# Changes to a minibinder against bacterial GlcG

Target, the bacterial GlcG protein: MPEVTLKQSEIIIDAILARGRELDCRPLSVAVTDPGARVKAFKKDDGSAMMRFEMAMGKAHAALALGRSSSLVRERTEARPLFMNYLIDASGGRIFPEGGGRLIRDERGEVIGAVGVTGDTEARDEELAAHGIRAAGLKTDEDCAALGKHVRLKN

Starting binder: SDEDEAAMLFYARFAMRVKQRMDAGLDDEDDEDGREYEDVILNLVYRAAYIFLSAGKGSIEDPLKRLAELGFTPEDLEKRRKRVERLQ

Computed backbone of the complex, before any changes:
């Protein structure tokens, strides 16, 4: 069964942190999970706030649970707060519906894990997540859609 | 391991709770929400099966049996079987 490797996870995380420094981002924290939302790797840059592990994991979990980027999960939450409040509760509080969480896909479009980025703006966290996935030679939802795979690109 | 089984059961219970909400129709105010519940259930069942199979526990029949024990009907399991079979 395909899943993101530890080596791939380290490439993802290190590329995100390096890119964040190039862009003068606020301190970042990055988690990579397997397809079951279990942590593979996590790094928290110096100066990050206390809850960053939980936030990064919650963004990755949101993407896995709803099958789309966590920015789209945020948009769904804004459109249907009662629906999303139920899902957050049913997850045991494990869904953090803010941008920065993305599915990691292989060349066939299969989900092999997820990444969660926290520390800067939502848009920046999402962009950094995509950068890290591509730096490891893996695919985002948009990359798979461009290859003709069926993926969810709307809330 | 006990940790892998606990993780699998977490996602199976999550899927069952979402299904119960969908079947009751309590917050489904339009057709888009109905499709959303089905998609969420499918993802959670897939995650539950992934966790169990990644622990080296055999075939997809083992996680499907556990979902049945939690209350998925044979009809519900059949809707999701094809997705779970992709894990093998």
């Amino acid at each position: 069964m395909p899943e993101v490797t530890l080596k791939q996870s380290e490439i993802i995380i290190d590329a995100i942190l390096a890119r964040g420094r190039e862009l003068d981002c606020r301190p970042l924290s990055v988690a990579v999970t397997d397809p079951g939302a279990r942590v593979k790797a996590f790094k928290k840059d110096d100066g990050s706030a206390m809850m960053r592990f939980e936030m990064a994991m919650g963004k990755a979990h949101a993407a896995l649970a709803l099958g789309r980027s966590s920015s789209l999960v945020r948009e769904r939450t804004e459109a249907r707060p009662l629906f999303m409040n139920y899902l957050i509760d049913a997850s045991g509080g494990r869904i953090f519906p803010e941008g920065g969480g993305r599915l990691i896909r292989d060349e066939r479009g299969e989900v092999i894990g997820a990444v969660g980025v926290t520390g800067d703006t939502e848009a920046r966290d999402e962009e950094l997540a995509a950068h890290g996935i591509r730096a490891a030679g893996l695919k985002t939802d948009e990359d798979c859609a461009a290859l003709g795979k069926h993926v969810r690109l709307k809330n | 391991s006990d940790e892998d089984e606990a993780a699998m059961l977490f996602y199976a219970r999550f899927a069952m709770r979402v299904k119960q909400r969908m079947d009751a129709g309590l917050d489904d105010e339009d057709d888009e929400d109905g499709r959303e519940y089905e998609d969420v259930i499918l993802n959670l069942v897939y995650r539950a099966a992934y966790i169990f199979l990644s622990a080296g526990k055999g075939s997809i029949e083992d996680p499907l049996k556990r979902l049945a024990e939690l209350g998925f009907t044979p009809e519900d399991l059949e809707k999701r079987r094809k997705r779970v079979e992709r894990l093998q």

All structures, and all gains, losses and neutral effects described here, are computed rather than measured.

## Val18Arg

Val18, in the binder's first helix, rests against target Leu87. Replacing it with arginine is predicted to weaken binding, so the starting design remains the running best. The mutant cannot be placed reliably on the target, probably because a long, charged side chain suits this hydrophobic spot poorly.

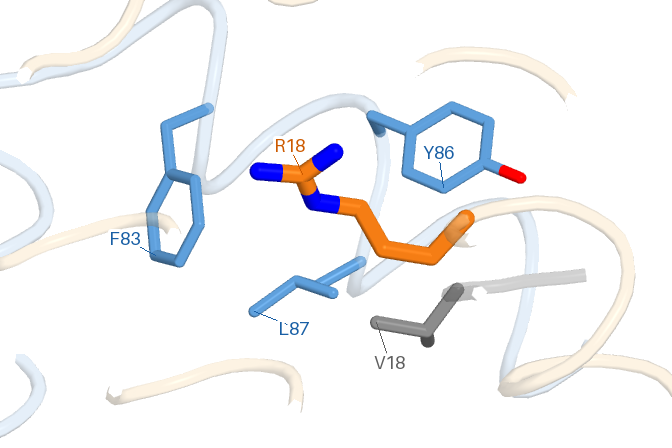
Val18Arg overlaid on the earlier pose, with the old side chain gray, the new one orange, and target Phe83, Tyr86 and Leu87 blue. Only one of the repeated predictions is pictured each time, with dashes for its possible hydrogen bonds; a bond that most other predictions lack is treated as absent in the text.

## Arg47Met and Glu78Ala

Binder Arg47, in helix 2, hydrogen-bonds to the backbone of target Pro35 and touches Leu64, while Glu78 in helix 4 has no steady partner on the target. The mutant is predicted to bind better and becomes the running best. Met47 lies against target Gly36 and Leu64. A nonpolar side chain may fit here better than a charge, though Glu78Ala could also contribute.

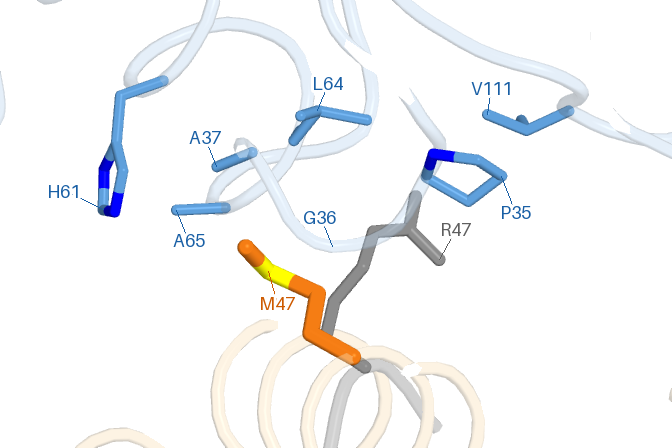
Arg47Met among target Pro35, Gly36, His61 and Leu64.

## Leu53Phe and Leu87Gln

Binder Leu53 (helix 2) and Leu87 (helix 4) both contact target Met1. Together these changes are predicted to impair binding severely, and both are dropped. No dependable pose emerges. Added bulk on one side and polarity on the other may spoil the packing around the methionine.

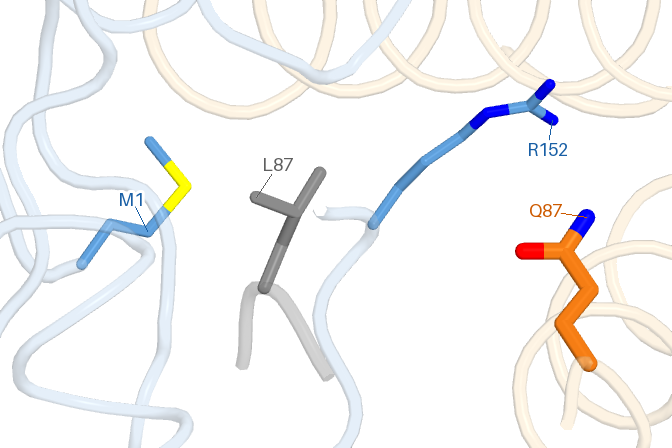
Leu87Gln superimposed on the earlier pose, with target Met1 and Arg152.

## Asn43Asp and Tyr50Ser

In binder helix 2, Asn43 hydrogen-bonds to the backbone of target Ala65. Tyr50 covers target Met1, Glu3, Asp34, Pro35 and Gly36, also hydrogen-bonding to Glu3. The mutant greatly underperforms in silico and is discarded. Its placement is uncertain. Serine cannot cover a ring's surface and aspartate cannot donate the amide's hydrogen bond, so either could be responsible.

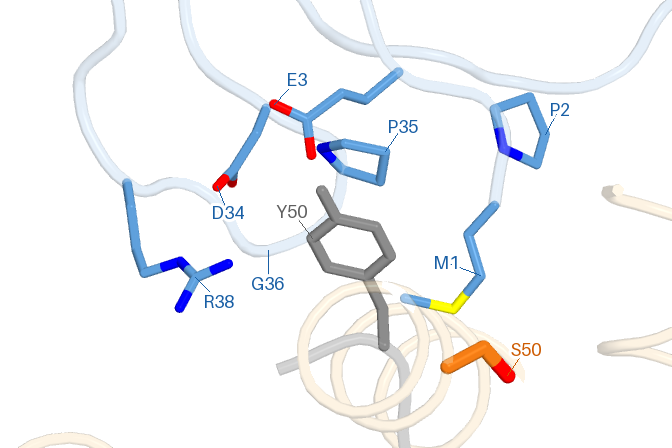
Tyr50Ser on the earlier pose, beside target Met1, Glu3, Asp34 and Pro35.

## Asp30Asn, Tyr46Arg and Ile51Val

Binder loop residue Asp30 forms a salt bridge with target Arg80. In helix 2, Tyr46 hydrogen-bonds to target Glu110, and Ile51 meets target Gly36 and Arg38. This mutant is predicted to bind far worse, and the running best stands. With no trustworthy complex to inspect, the lost charge, lost ring and reduced packing all remain possible causes.

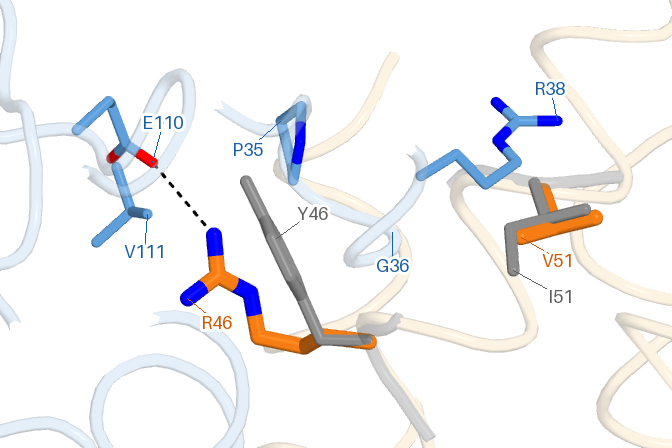
Tyr46Arg and Ile51Val near target Gly36, Arg38 and Glu110.

## Phe10Val, Arg21Tyr and Val40Asn

From binder helix 1, Phe10 touches target Ser91 and Arg94, and Arg21 lies against target Tyr86. Val40 in helix 2 contacts target Leu66 and Leu87. The combination is predicted to be strongly deleterious and is not kept. It yields no clear binding mode. A polar amide between leucines is a plausible culprit, but the effects cannot be separated.

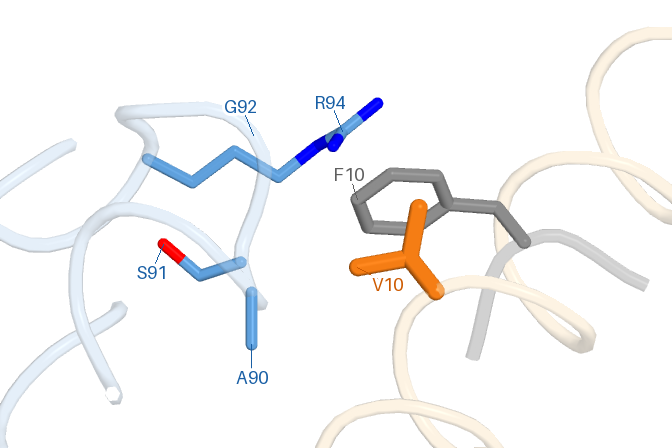
Phe10Val beside target Ala90, Ser91 and Arg94.

## Asp30Ala and Asn43Asp

Binder Asp30 pairs with target Arg80, and Asn43 bonds to the backbone of target Ala65. Changing both is predicted to weaken binding sharply, leaving the running best as it is. The pose is again unresolved. Both mutants containing Asp43 fare badly, as do both lacking Asp30, which suggests that these polar contacts matter without isolating either.

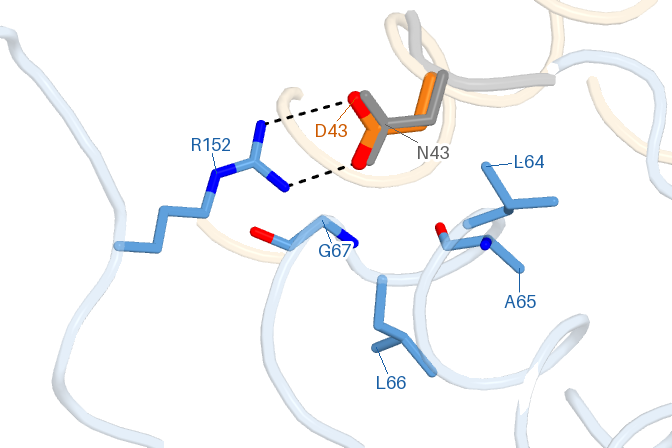
Asn43Asp near target Leu64, Ala65 and Arg152.

## Arg17Lys and Tyr50Phe

Binder Arg17, in helix 1, touches target Ala90, while Tyr50 offers its hydroxyl to target Glu3. These changes are predicted to improve binding and are carried forward. Lys17 makes a backbone hydrogen bond with target Tyr86, and binder Arg86 gains packing against target Glu110. Phe50 still covers target Met1, Glu3, Asp34 and Pro35. Taken with the serine mutant, this suggests that the ring matters more than the hydroxyl.

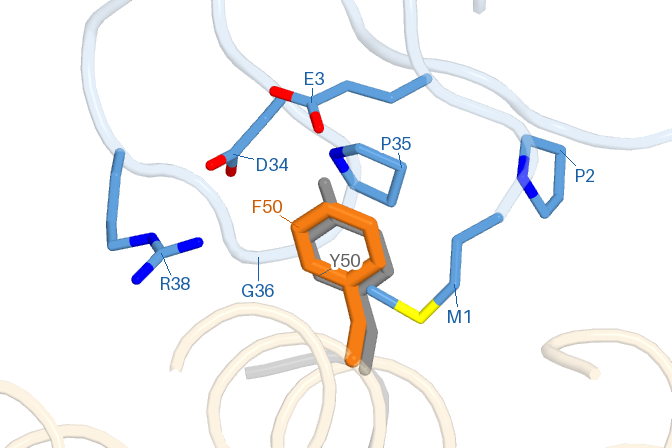
Tyr50Phe against target Met1, Glu3, Asp34 and Pro35.

## Phe14Leu

Phe14, in binder helix 1, sits on target Ala90 and Ser91. The leucine mutant outperforms the running best in silico and replaces it. Leu14 keeps both contacts and adds target Leu87, so the smaller side chain may nest better against this helix. Nearby, binder Val18 gains contact with target Phe83, while binder Lys17 loses its hydrogen bond.

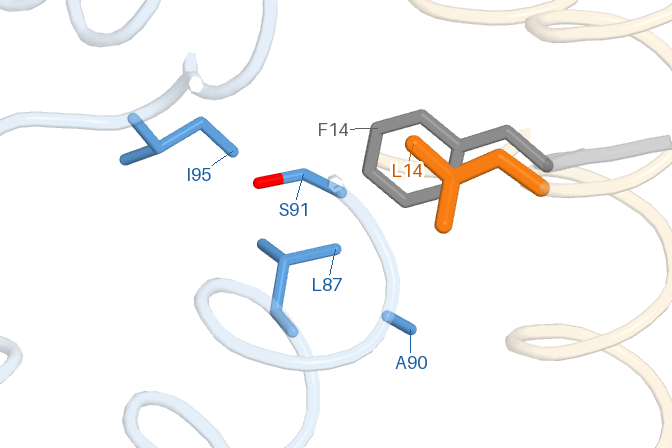
Phe14Leu with target Leu87, Ala90, Ser91 and Ile95.

## Glu29Lys and Leu53Phe

Binder loop residue Glu29 forms a salt bridge with target Arg80, and Leu53 touches target Met1. The pair is predicted to impair binding and is set aside. Lys29 brings a positive charge close to Arg80, a likely source of repulsion, and binder Tyr46 and Arg83 lose their bonds to target Glu110. Phe53 still reaches Met1, hinting that Leu87Gln contributed to the larger loss seen earlier.

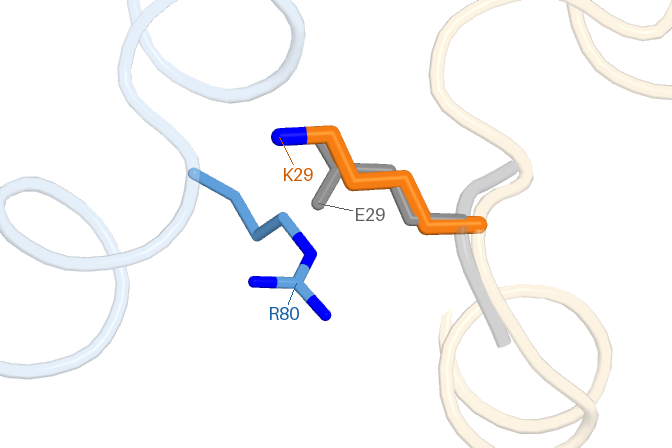
Glu29Lys next to target Arg80.

## Asp4Glu, Gly34Leu and Val84Ile

Asp4, in binder helix 1, pairs with target Arg38, whereas Gly34 (helix 2) and Val84 (helix 4) make no lasting target contact. Predicted to bind better, this mutant becomes the running best. Glu4 keeps the salt bridge, and the other two still do not engage the target. Binder Glu32 gains a bridge to target Arg152 as Glu29 loses its own to target Arg80. Replacing glycine may steady helix 2, but no single change can be credited.

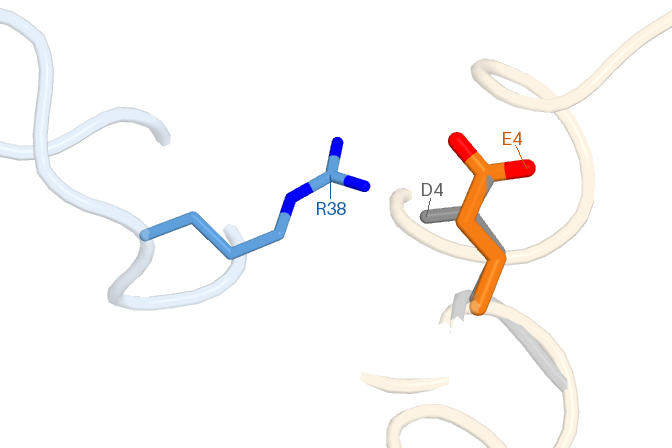
Asp4Glu beside target Arg38.

## Leu67Ala

Leu67, in binder helix 3, has no consistent contact with the target. Shortening it to alanine is predicted to be highly deleterious, so leucine stays. Ala67 has no steady target partner either, but binder Asp33 stops packing against target Arg80 and Tyr46 loses its bond to target Glu110. The leucine probably supports the fold that positions the interface.

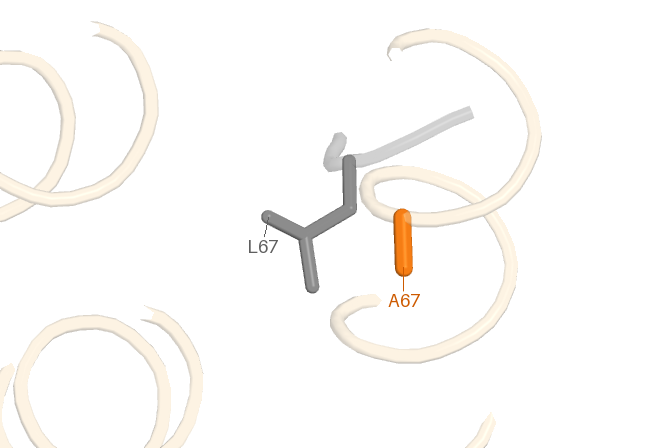
Leu67Ala, with no target residue near enough to draw.

## Tyr11Asn and Pro63Phe

Tyr11, in binder helix 1, leans on target His61 and hydrogen-bonds to it, while Pro63 in helix 3 has no steady target contact. The changes are predicted to strengthen binding, and both are kept. Asn11 bonds to both His61 and the backbone of target Gly36. Binder Ala7 and Phe10 now reach target Arg38 and His61 respectively, although some salt bridges from helix 2 disappear. The compact amide may let helix 1 settle closer, and Phe63, still off the interface, could act through the fold.

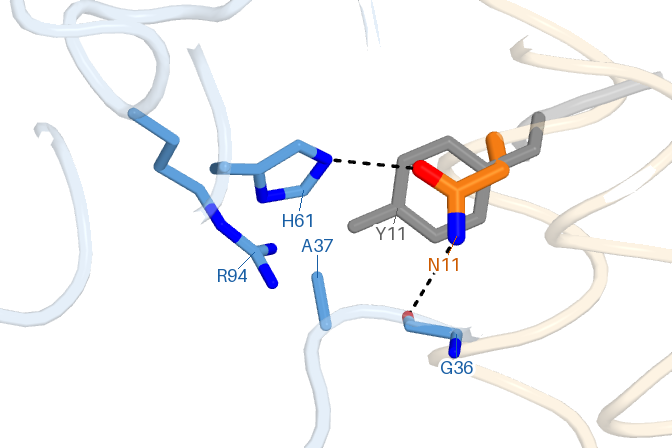
Tyr11Asn with target Gly36, Ala37, His61 and Arg94.

## Met47Ile

Binder Met47 now contacts target Gly36, His61 and Leu64. Isoleucine is predicted to be roughly neutral, and the running best retains methionine. Ile47 holds on to Gly36 and Leu64 but not His61, suggesting that either hydrophobic shape serves here.

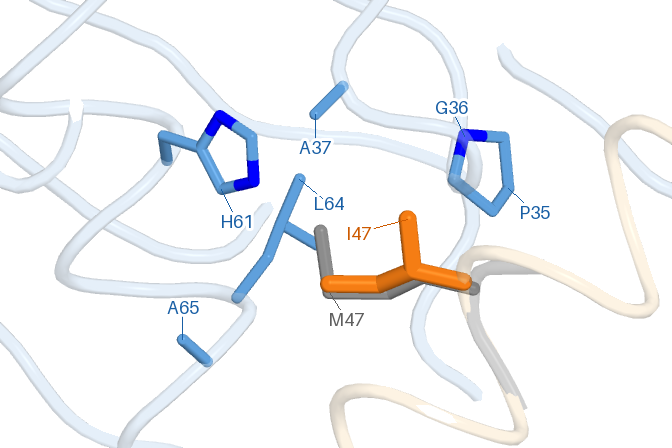
Met47Ile among target Gly36, His61 and Leu64.

## Arg21Val, Asp28Phe and Asp33Trp

Binder Arg21 rests on target Tyr86, loop residue Asp28 has no regular target partner, and Asp33 in helix 2 pairs with target Arg80. The mutant is predicted to bind much worse and is rejected. No convincing pose is found. Trading two acids for bulky aromatics may weaken attraction to the target's arginines, and valine may be too short to reach Tyr86.

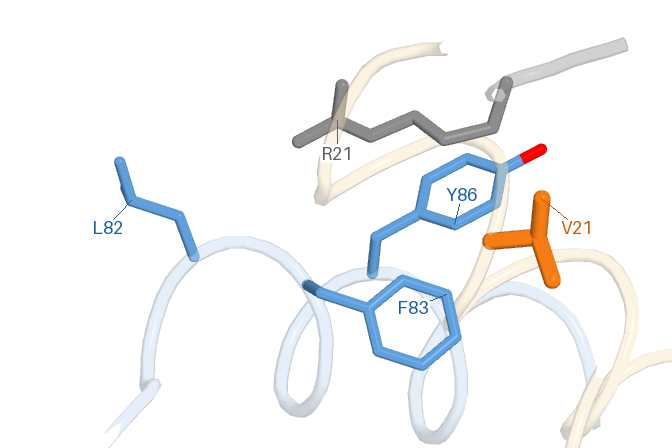
Arg21Val overlaid on the earlier pose, with target Leu82, Phe83 and Tyr86.

## The final design

The overall best carries Asp4Glu, Tyr11Asn, Phe14Leu, Arg17Lys, Gly34Leu, Arg47Met, Tyr50Phe, Pro63Phe, Glu78Ala and Val84Ile. It is predicted to bind far better than the starting design, and its interface is modelled with confidence.

Final binder: SDEEEAAMLFNARLAMKVKQRMDAGLDDEDDEDLREYEDVILNLVYMAAFIFLSAGKGSIEDFLKRLAELGFTPEDLAKRRKRIERLQ

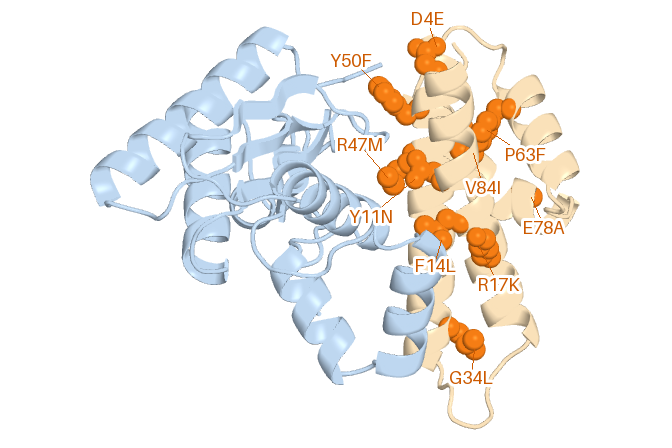
The final complex, with the target pale blue, the binder pale orange and side chains that differ from the start as orange spheres.

## What GlcG wants from a binder

The predictions favor nonpolar contacts from binder helices 1 and 2. Aliphatic side chains at 14, 18 and 40 meet the target's Phe83 and Leu87 patch, and Phe14Leu is the only gain traced to a single change. Methionine or isoleucine at 47 suits target Gly36 and Leu64, while an aromatic ring at 50 and leucines at 53 and 87 gather around target Met1.

Around this core, the favored designs place asparagines at 11 and 43 to hydrogen-bond to the target's backbone. They also match its charges, with an acid at 4 for target Arg38, acids at 30, 32, 33 and 36 for the cluster of target Arg68, Arg76, Arg80 and Arg152, and arginine at 86 for target Glu110.

The predictions argue against arginine at binder position 18 and against trimming Leu67, even though it lies outside the interface. With less certainty, since these changes come in combinations, they also disfavor polar residues at 40 and 87, aspartate at 43, a small residue at 50, and removing or reversing negative charge near target Arg80.